The binder, a nanobody, covered a patch of helices, loops and one strand on an ArsD family arsenic metallochaperone from Listeria booriae. Acidic side chains lay beside hydrophobic ones on this surface. All structures and binding changes described here were predicted by computation, and none was observed experimentally.

Target: MIKLTFFLDSRDSLKQSDEVELELFNSIFDKEFQESYLFVKEEQIVLDAFYLEDSLEPFLKNDEVIRLLKKDGSKALPITLQGEEIISTKKLPSVDDFSKIFDMGISVQYSDEG

Starting nanobody: DVQLVESGGGLVQPGGSLRLSCAASGRTGGIIFMGWFRQAPGKEREFIGAIFMKTGLTYYALSEKGRFTISRDNSKNTLYLQMNSLRPEDTAVYYCAALGDSSDDDELEHYWGQGTLVTVSS

Computed backbone of the complex, before any changes:
């Protein structure tokens, strides 16, 4: 089981993320991608995403997330945890971060152009 | 129904290259995933790499990163596997697989080709 938790500022700020990183983020939340991963790796993906614009309460439950918010304010976001470990701050995980998490080489290719 | 037919296998020398093709036919519009697997004699089936059809995102087993490349043609009905720097350990039957909607619309179906043999030997 792979468990990822995303602590995010707002949906508008998320849309301003790096294009490739945002595409990967959106892909892993796609149920069809998660089913493909289960087929290939026989492993479930469990995801949570919390937005500061919705509620502070999930953030308050994590001492390390709160520590980072006190230090940097909302500029600490996005914060991504794998299990209890912080793997990325101030931005979405990179392609290399996701590759390590999923134990796969990942690239964005538009194979429509053969 | 989706049918997958692999081609391009054969005998190749170590260090050589080979390009495999997988032609999909039938109800191909519902395919969400296409990929390559292989199985050497006496071993379990091994994932090589795949493409997520909605976005074109490709992903590979880390052991194969850098040597193998997956692509598809403009119709999106043919998947390719370009294999470079081949080694004797790459000898296997190579299978194309797809994950797609069934005729029932609510269930995903697994589709497999018959396989194509790749032999890497001097």
């Amino acid at each position: 089981m792979i468990k990822l938790t995303f602590f995010l500022d707002s949906r508008d700020s998320l849309k301003q993320s790096d294009e490739v990183e945002l595409e990967l983020f959106n892909s892993i939340f796609d149920k069809e991608f998660q089913e493909s991963y289960l087929f290939v790796k026989e492993e479930q993906i469990v995801l949570d995403a919390f937005y500061l614009e919705d509620s502070l309460e999930p953030f308050l439950k994590n001492d390390e997330v709160i520590r980072l918010l006190k230090k940097d304010g909302s500029k600490a976001l996005p914060i991504t945890l794998q299990g209890e470990e912080i793997i990325s701050t101030k931005k979405l995980p990179s392609v290399d971060d996701f590759s390590k998490i999923f134990d796969m080489g990942i690239s964005v290719q538009y194979s429509d152009e053969g | 129904d989706v049918q997958l037919v692999e081609s391009g296998g054969g005998l190749v020398q170590p260090g050589g290259s080979l390009r495999l093709s997988c032609a999909a036919s039938g109800r191909t519009g519902g395919i969400i995933f296409m990929g390559w697997f292989r199985q050497a004699p006496g071993k379990e089936r091994e994932f090589i790499g795949a493409i997520f059809m909605k976005t074109g995102l490709t992903y590979y087993a880390l052991s194969e990163k850098g040597r193998f490349t997956i692509s598809r043609d403009n119709s999106k009905n043919t998947l390719y596997l370009q294999m470079n720097s081949l080694r004797p350990e790459d000898t296997a039957v190579y299978y194309c697989a797809a994950l797609g909607d069934s005729s029932d619309d609510d269930e995903l179906e697994h589709y497999w080709g018959q396989g194509t043999l790749v032999t890497v030997s001097s």

Numbering runs sequentially along each chain, without an antibody scheme. Each candidate carried swaps in the binder and was compared with the working design, the best one so far.

## Candidate 1: I32D/Y59R

Binder I32, in CDR1, rested against target E32, while Y59, in CDR2, met target F33, M104 and I106. Computed binding went down sharply, and no reliable complex emerged. Aspartate beside a glutamate and arginine in a hydrophobic patch were both plausible causes.

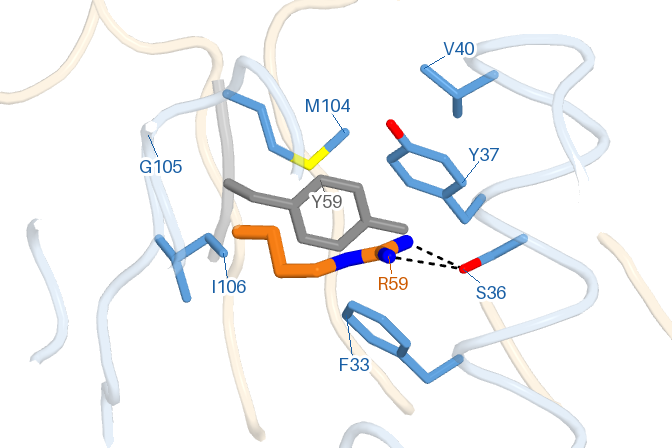
Y59R near target F33, M104 and I106, with the old side chain gray, the new one orange and target residues blue. Dashes in these pictures mark polar contacts in a single prediction; the text goes by what most predictions agree on, which may be fewer bonds.

## Candidate 2: I32W/F33V

In CDR1, I32 touched target E32, and its neighbor F33 lay against target S36, F39 and V40. Predicted binding was essentially unchanged, so the swaps were not kept. W32 reached target E35 as well as E32, while V33 retained only S36. Binder F37 and L99 picked up contacts with target V40 and F39, respectively, perhaps compensating for the missing ring.

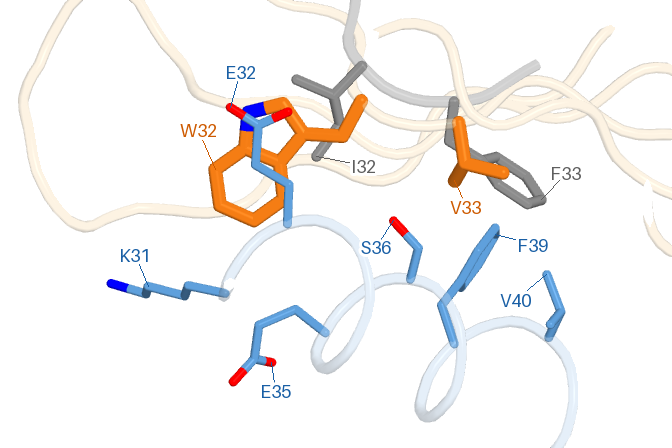
I32W/F33V beside target E32, E35, S36, F39 and V40.

## Candidate 3: F33Y/L57E

Binder F33 sat on target S36, F39 and V40, and L57, in CDR2, on target L24, I106 and V108. The pair was predicted to impair binding severely. The nanobody could not be placed with confidence, possibly because burying a new charge or hydroxyl among nonpolar groups was costly.

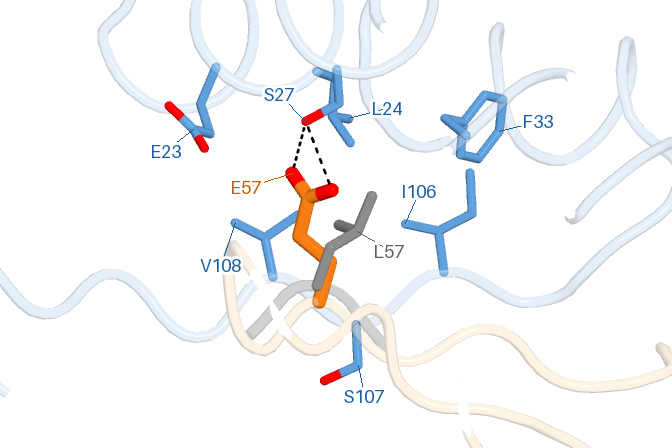
L57E near target L24, I106 and V108.

## Candidate 4: I32K/T58I

Binder I32 contacted target E32. T58, in CDR2, touched target Q109 and hydrogen-bonded to S107 through both backbone and side chain. Computed binding went up, and this became the working design.

K32 formed a salt bridge with target E32, I58 kept only the backbone bond to S107, and binder L99 gained contact with target F39. The threonine hydroxyl seemed dispensable, although either swap could have supplied the gain.

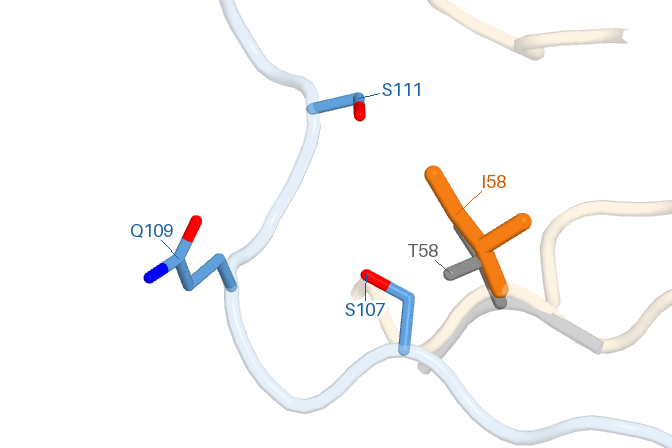
T58I beside target S107 and Q109.

## Candidate 5: K54R/L57T

In CDR2, K54 made a salt bridge with target D30, and L57 leaned on target L24 and V108. Computed binding held about level, and the working design stayed. R54 preserved the bridge, while T57 kept V108 but lost L24. Both swaps may have been tolerated, or their effects may have cancelled.

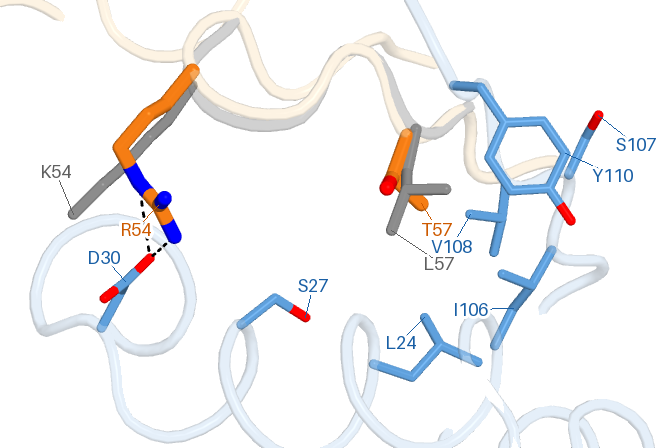
K54R/L57T with target L24, D30 and V108.

## Candidate 6: F33S/K54R

The ring of binder F33 covered target S36, F39 and V40, while K54 paired with target D30. Predicted binding went down steeply. R54 still bridged to D30, but S33 only grazed S36, and binder L99 lost target F39. Reduced hydrophobic cover was a likely cause, though arginine may have contributed.

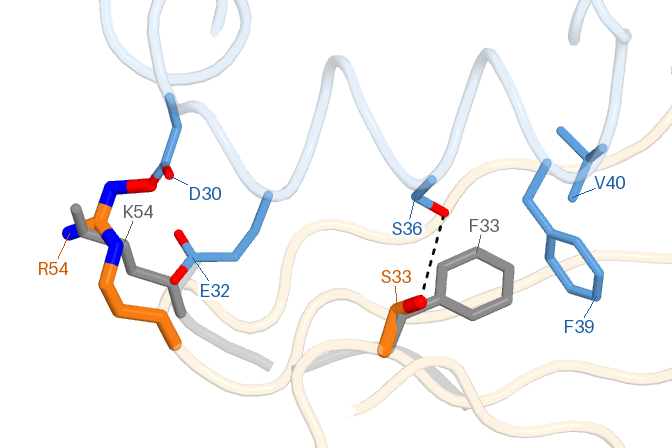
F33S/K54R with target D30, S36, F39 and V40.

## Candidate 7: K32I/L57T

Binder K32 formed a salt bridge with target E32, and L57 touched target L24 and V108. These swaps, the first a reversion, were predicted to improve binding and were carried forward alongside I58.

I32 again rested on E32, and T57 only brushed target E23, I106, S107 and V108. Binder K54 now bridged to E32 as well as D30, L99 reached target E35, and binder D101 no longer sat near the like charge of E32. These surrounding changes may have mattered more than threonine's own contacts.

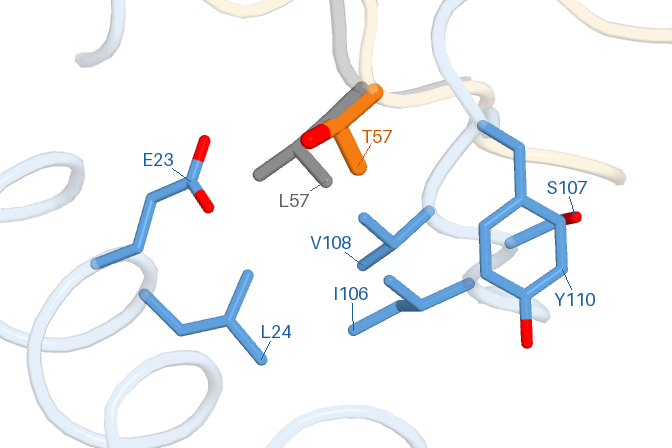
L57T among target E23, L24, I106, S107 and V108.

## Candidate 8: K54V/Y59R

Binder K54 paired with target D30 and E32, and Y59 lay against target F33, M104 and I106. A large drop in computed binding followed, with no dependable placement of the nanobody. Valine could not form salt bridges, and arginine presumably suited the hydrophobic patch poorly, as suspected in candidate 1.

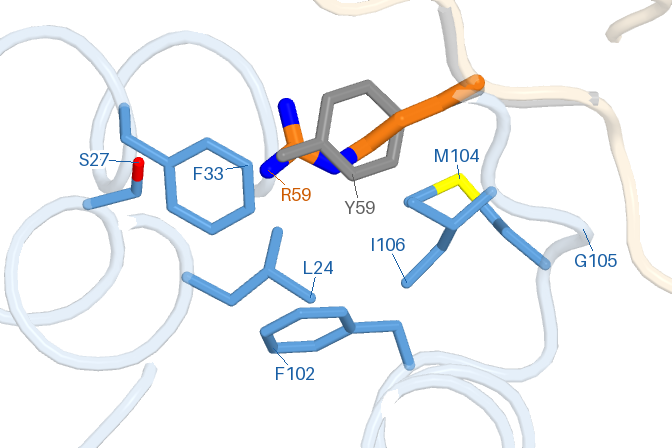
Y59R, overlaid on the earlier design's pose, near target F33, M104 and I106.

## Candidate 9: K54N/T57S

Binder K54 engaged target D30 and E32, whereas T57 lightly touched target E23 and I106 through V108. The swaps were predicted to impair binding greatly. N54 barely reached E32, S57 made only faint contacts, and binder D101 again approached target E32. Removing a positive charge from this acidic region was the likeliest explanation.

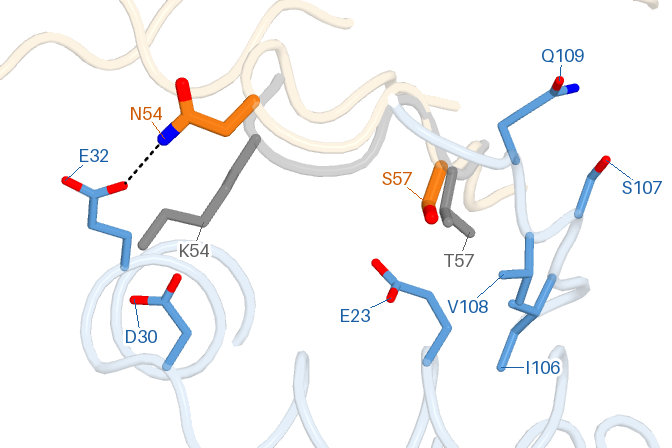
K54N/T57S with target D30, E32, S107 and V108.

## Candidate 10: T57I/H110S

Binder T57 skimmed the target around V108, and H110, in CDR3, rested on target F39. Computed binding went down. I57 made firmer contact with target L24 and V108, and S110 still touched F39, but binder L99 lost target E35. Serine may have covered F39 less well, though the contacts gave no clear explanation.

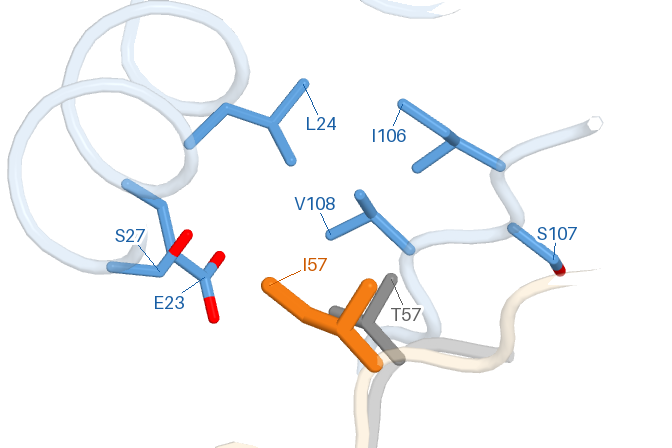
T57I near target L24 and V108.

## Candidate 11: L99N/H110Y

In CDR3, L99 spanned target E35, S36 and F39, and H110 also met F39. This combination was predicted to impair binding. N99 hydrogen-bonded to S36 but lost E35. Both new residues touched F39, while binder W112 no longer did. The added hydrogen bond may have been too little to repay the disturbed hydrophobic packing.

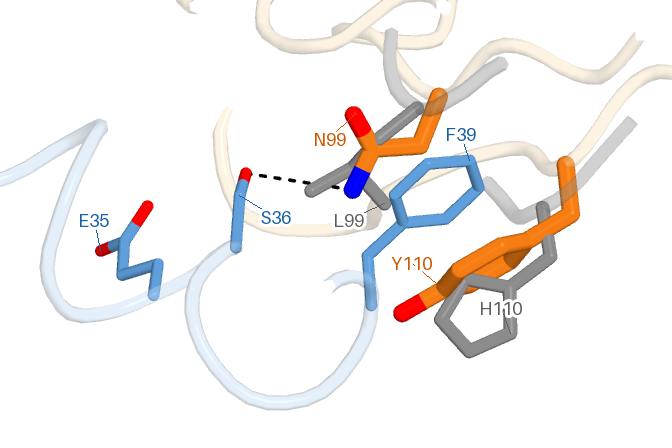
L99N/H110Y against target E35, S36 and F39.

## Candidate 12: G56D/Y59F

G56, in CDR2, scarcely touched target Q109, and Y59 contacted target F33, M104 and I106. Predicted binding went down. F59 kept the same partners and D56 only grazed target S107 and Q109, so the contacts left the loss unexplained. Glycine's flexibility, tyrosine's hydroxyl or the added negative charge could have mattered.

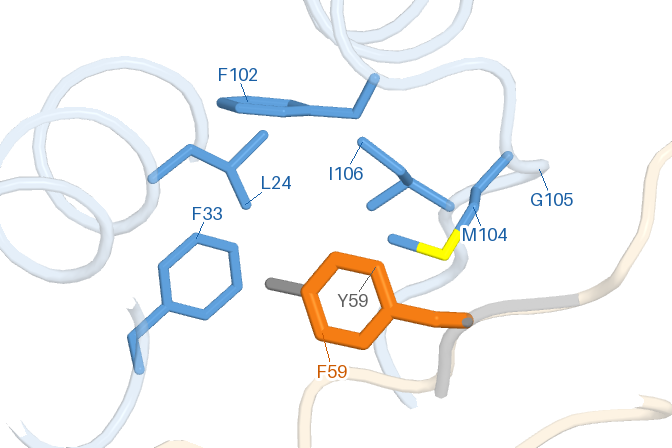
Y59F against target F33, M104 and I106.

## Candidate 13: F33S/I58K

Binder F33 lay over target S36, F39 and V40, and I58 shared a backbone hydrogen bond with target S107. The result was lower computed binding. K58 kept that bond and S33 made one to S36, but binder F37 lost target F39. As in candidate 6, serine probably left the helix's hydrophobic face poorly covered.

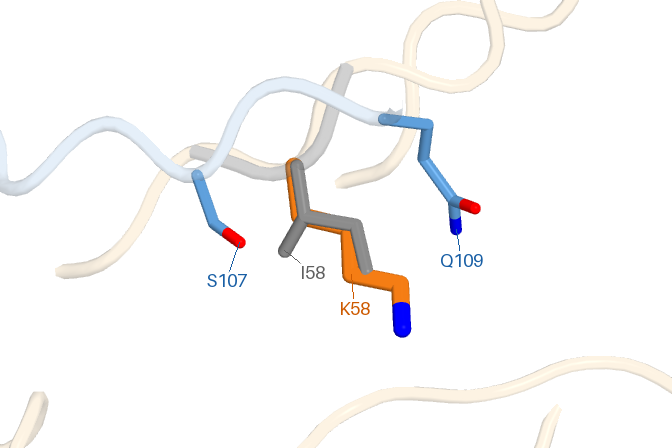
I58K beside target S107 and Q109.

## Candidate 14: F33W/G56E

Binder F33 met target S36, F39 and V40, while G56 just reached target Q109. Computed binding fell a long way. W33 kept the same partners and E56 made only glancing contacts. However, binder K54 lost its bridge to target E32, A97 lost target F39, and L99 lost target E35. Either the larger ring or the glutamate may have shifted the fit.

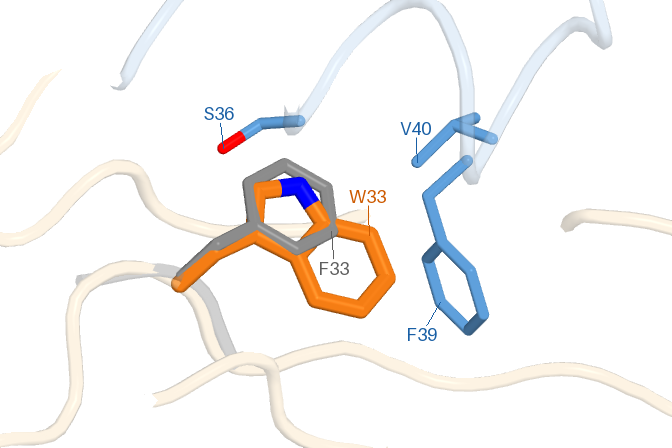
F33W over target S36, F39 and V40.

## Candidate 15: K54R/T55S

In CDR2, K54 bridged to target D30 and E32, and T55 rested on target E23. These conservative swaps were predicted to impair binding markedly. R54 kept both bridges but no longer nestled against D30, and S55 lost E23. Binder F47 and F52 also lost target M104 and E32, respectively. Preserving charge was apparently not enough, and side-chain shape in this loop probably counted too.

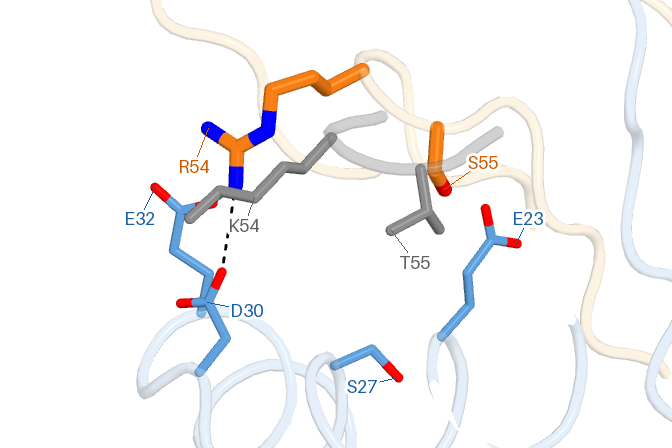
K54R/T55S with target E23, D30 and E32.

## Candidate 16: K54Y/I58Q

Binder K54 paired with target D30 and E32, and the backbone of I58 bonded to target S107. Predicted binding went down sharply. Q58 retained the backbone bond, whereas Y54 found no stable partner, pointing to the lost salt bridges as the probable cause.

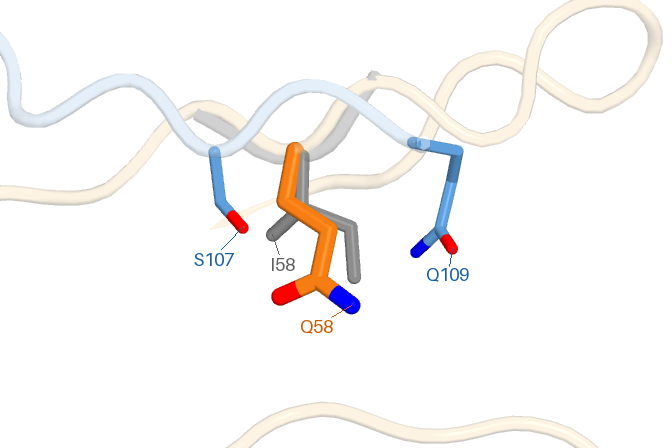
I58Q beside target S107 and Q109.

## The final design and what the predictions favored

Candidate 7 was the best overall. It differed from the start only by L57T/T58I, since I32K had been reversed, and its predicted binding was far better.

Final nanobody: DVQLVESGGGLVQPGGSLRLSCAASGRTGGIIFMGWFRQAPGKEREFIGAIFMKTGTIYYALSEKGRFTISRDNSKNTLYLQMNSLRPEDTAVYYCAALGDSSDDDELEHYWGQGTLVTVSS

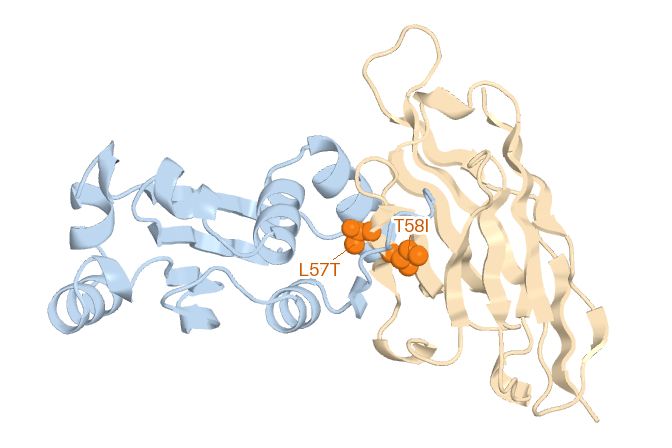
The final complex, with the target pale blue, the binder pale orange and the L57T/T58I side chains as orange spheres.

The predictions favored hydrophobic cover over the target helix bearing S36, F39 and V40, supplied by binder F33, F37, F47, L99 and W112, with H110 alongside. They also favored tyrosine at binder position 59 against target F33, M104 and I106, and lysine at 54 for target D30 and E32, with T55 beside it.

Backbone hydrogen bonds from binder I58 and Y60 held the target strand at S107 and G105. The bond at 58 survived several different side chains, and the best combination placed isoleucine there beside a lightly touching threonine at 57.

Because swaps came in pairs, single-position lessons remained inferences. On the binder, the predictions argued against removing the charge at 54, putting a charge at 59, replacing G56 with an acid, or placing small polar residues at 33, 99 or 110.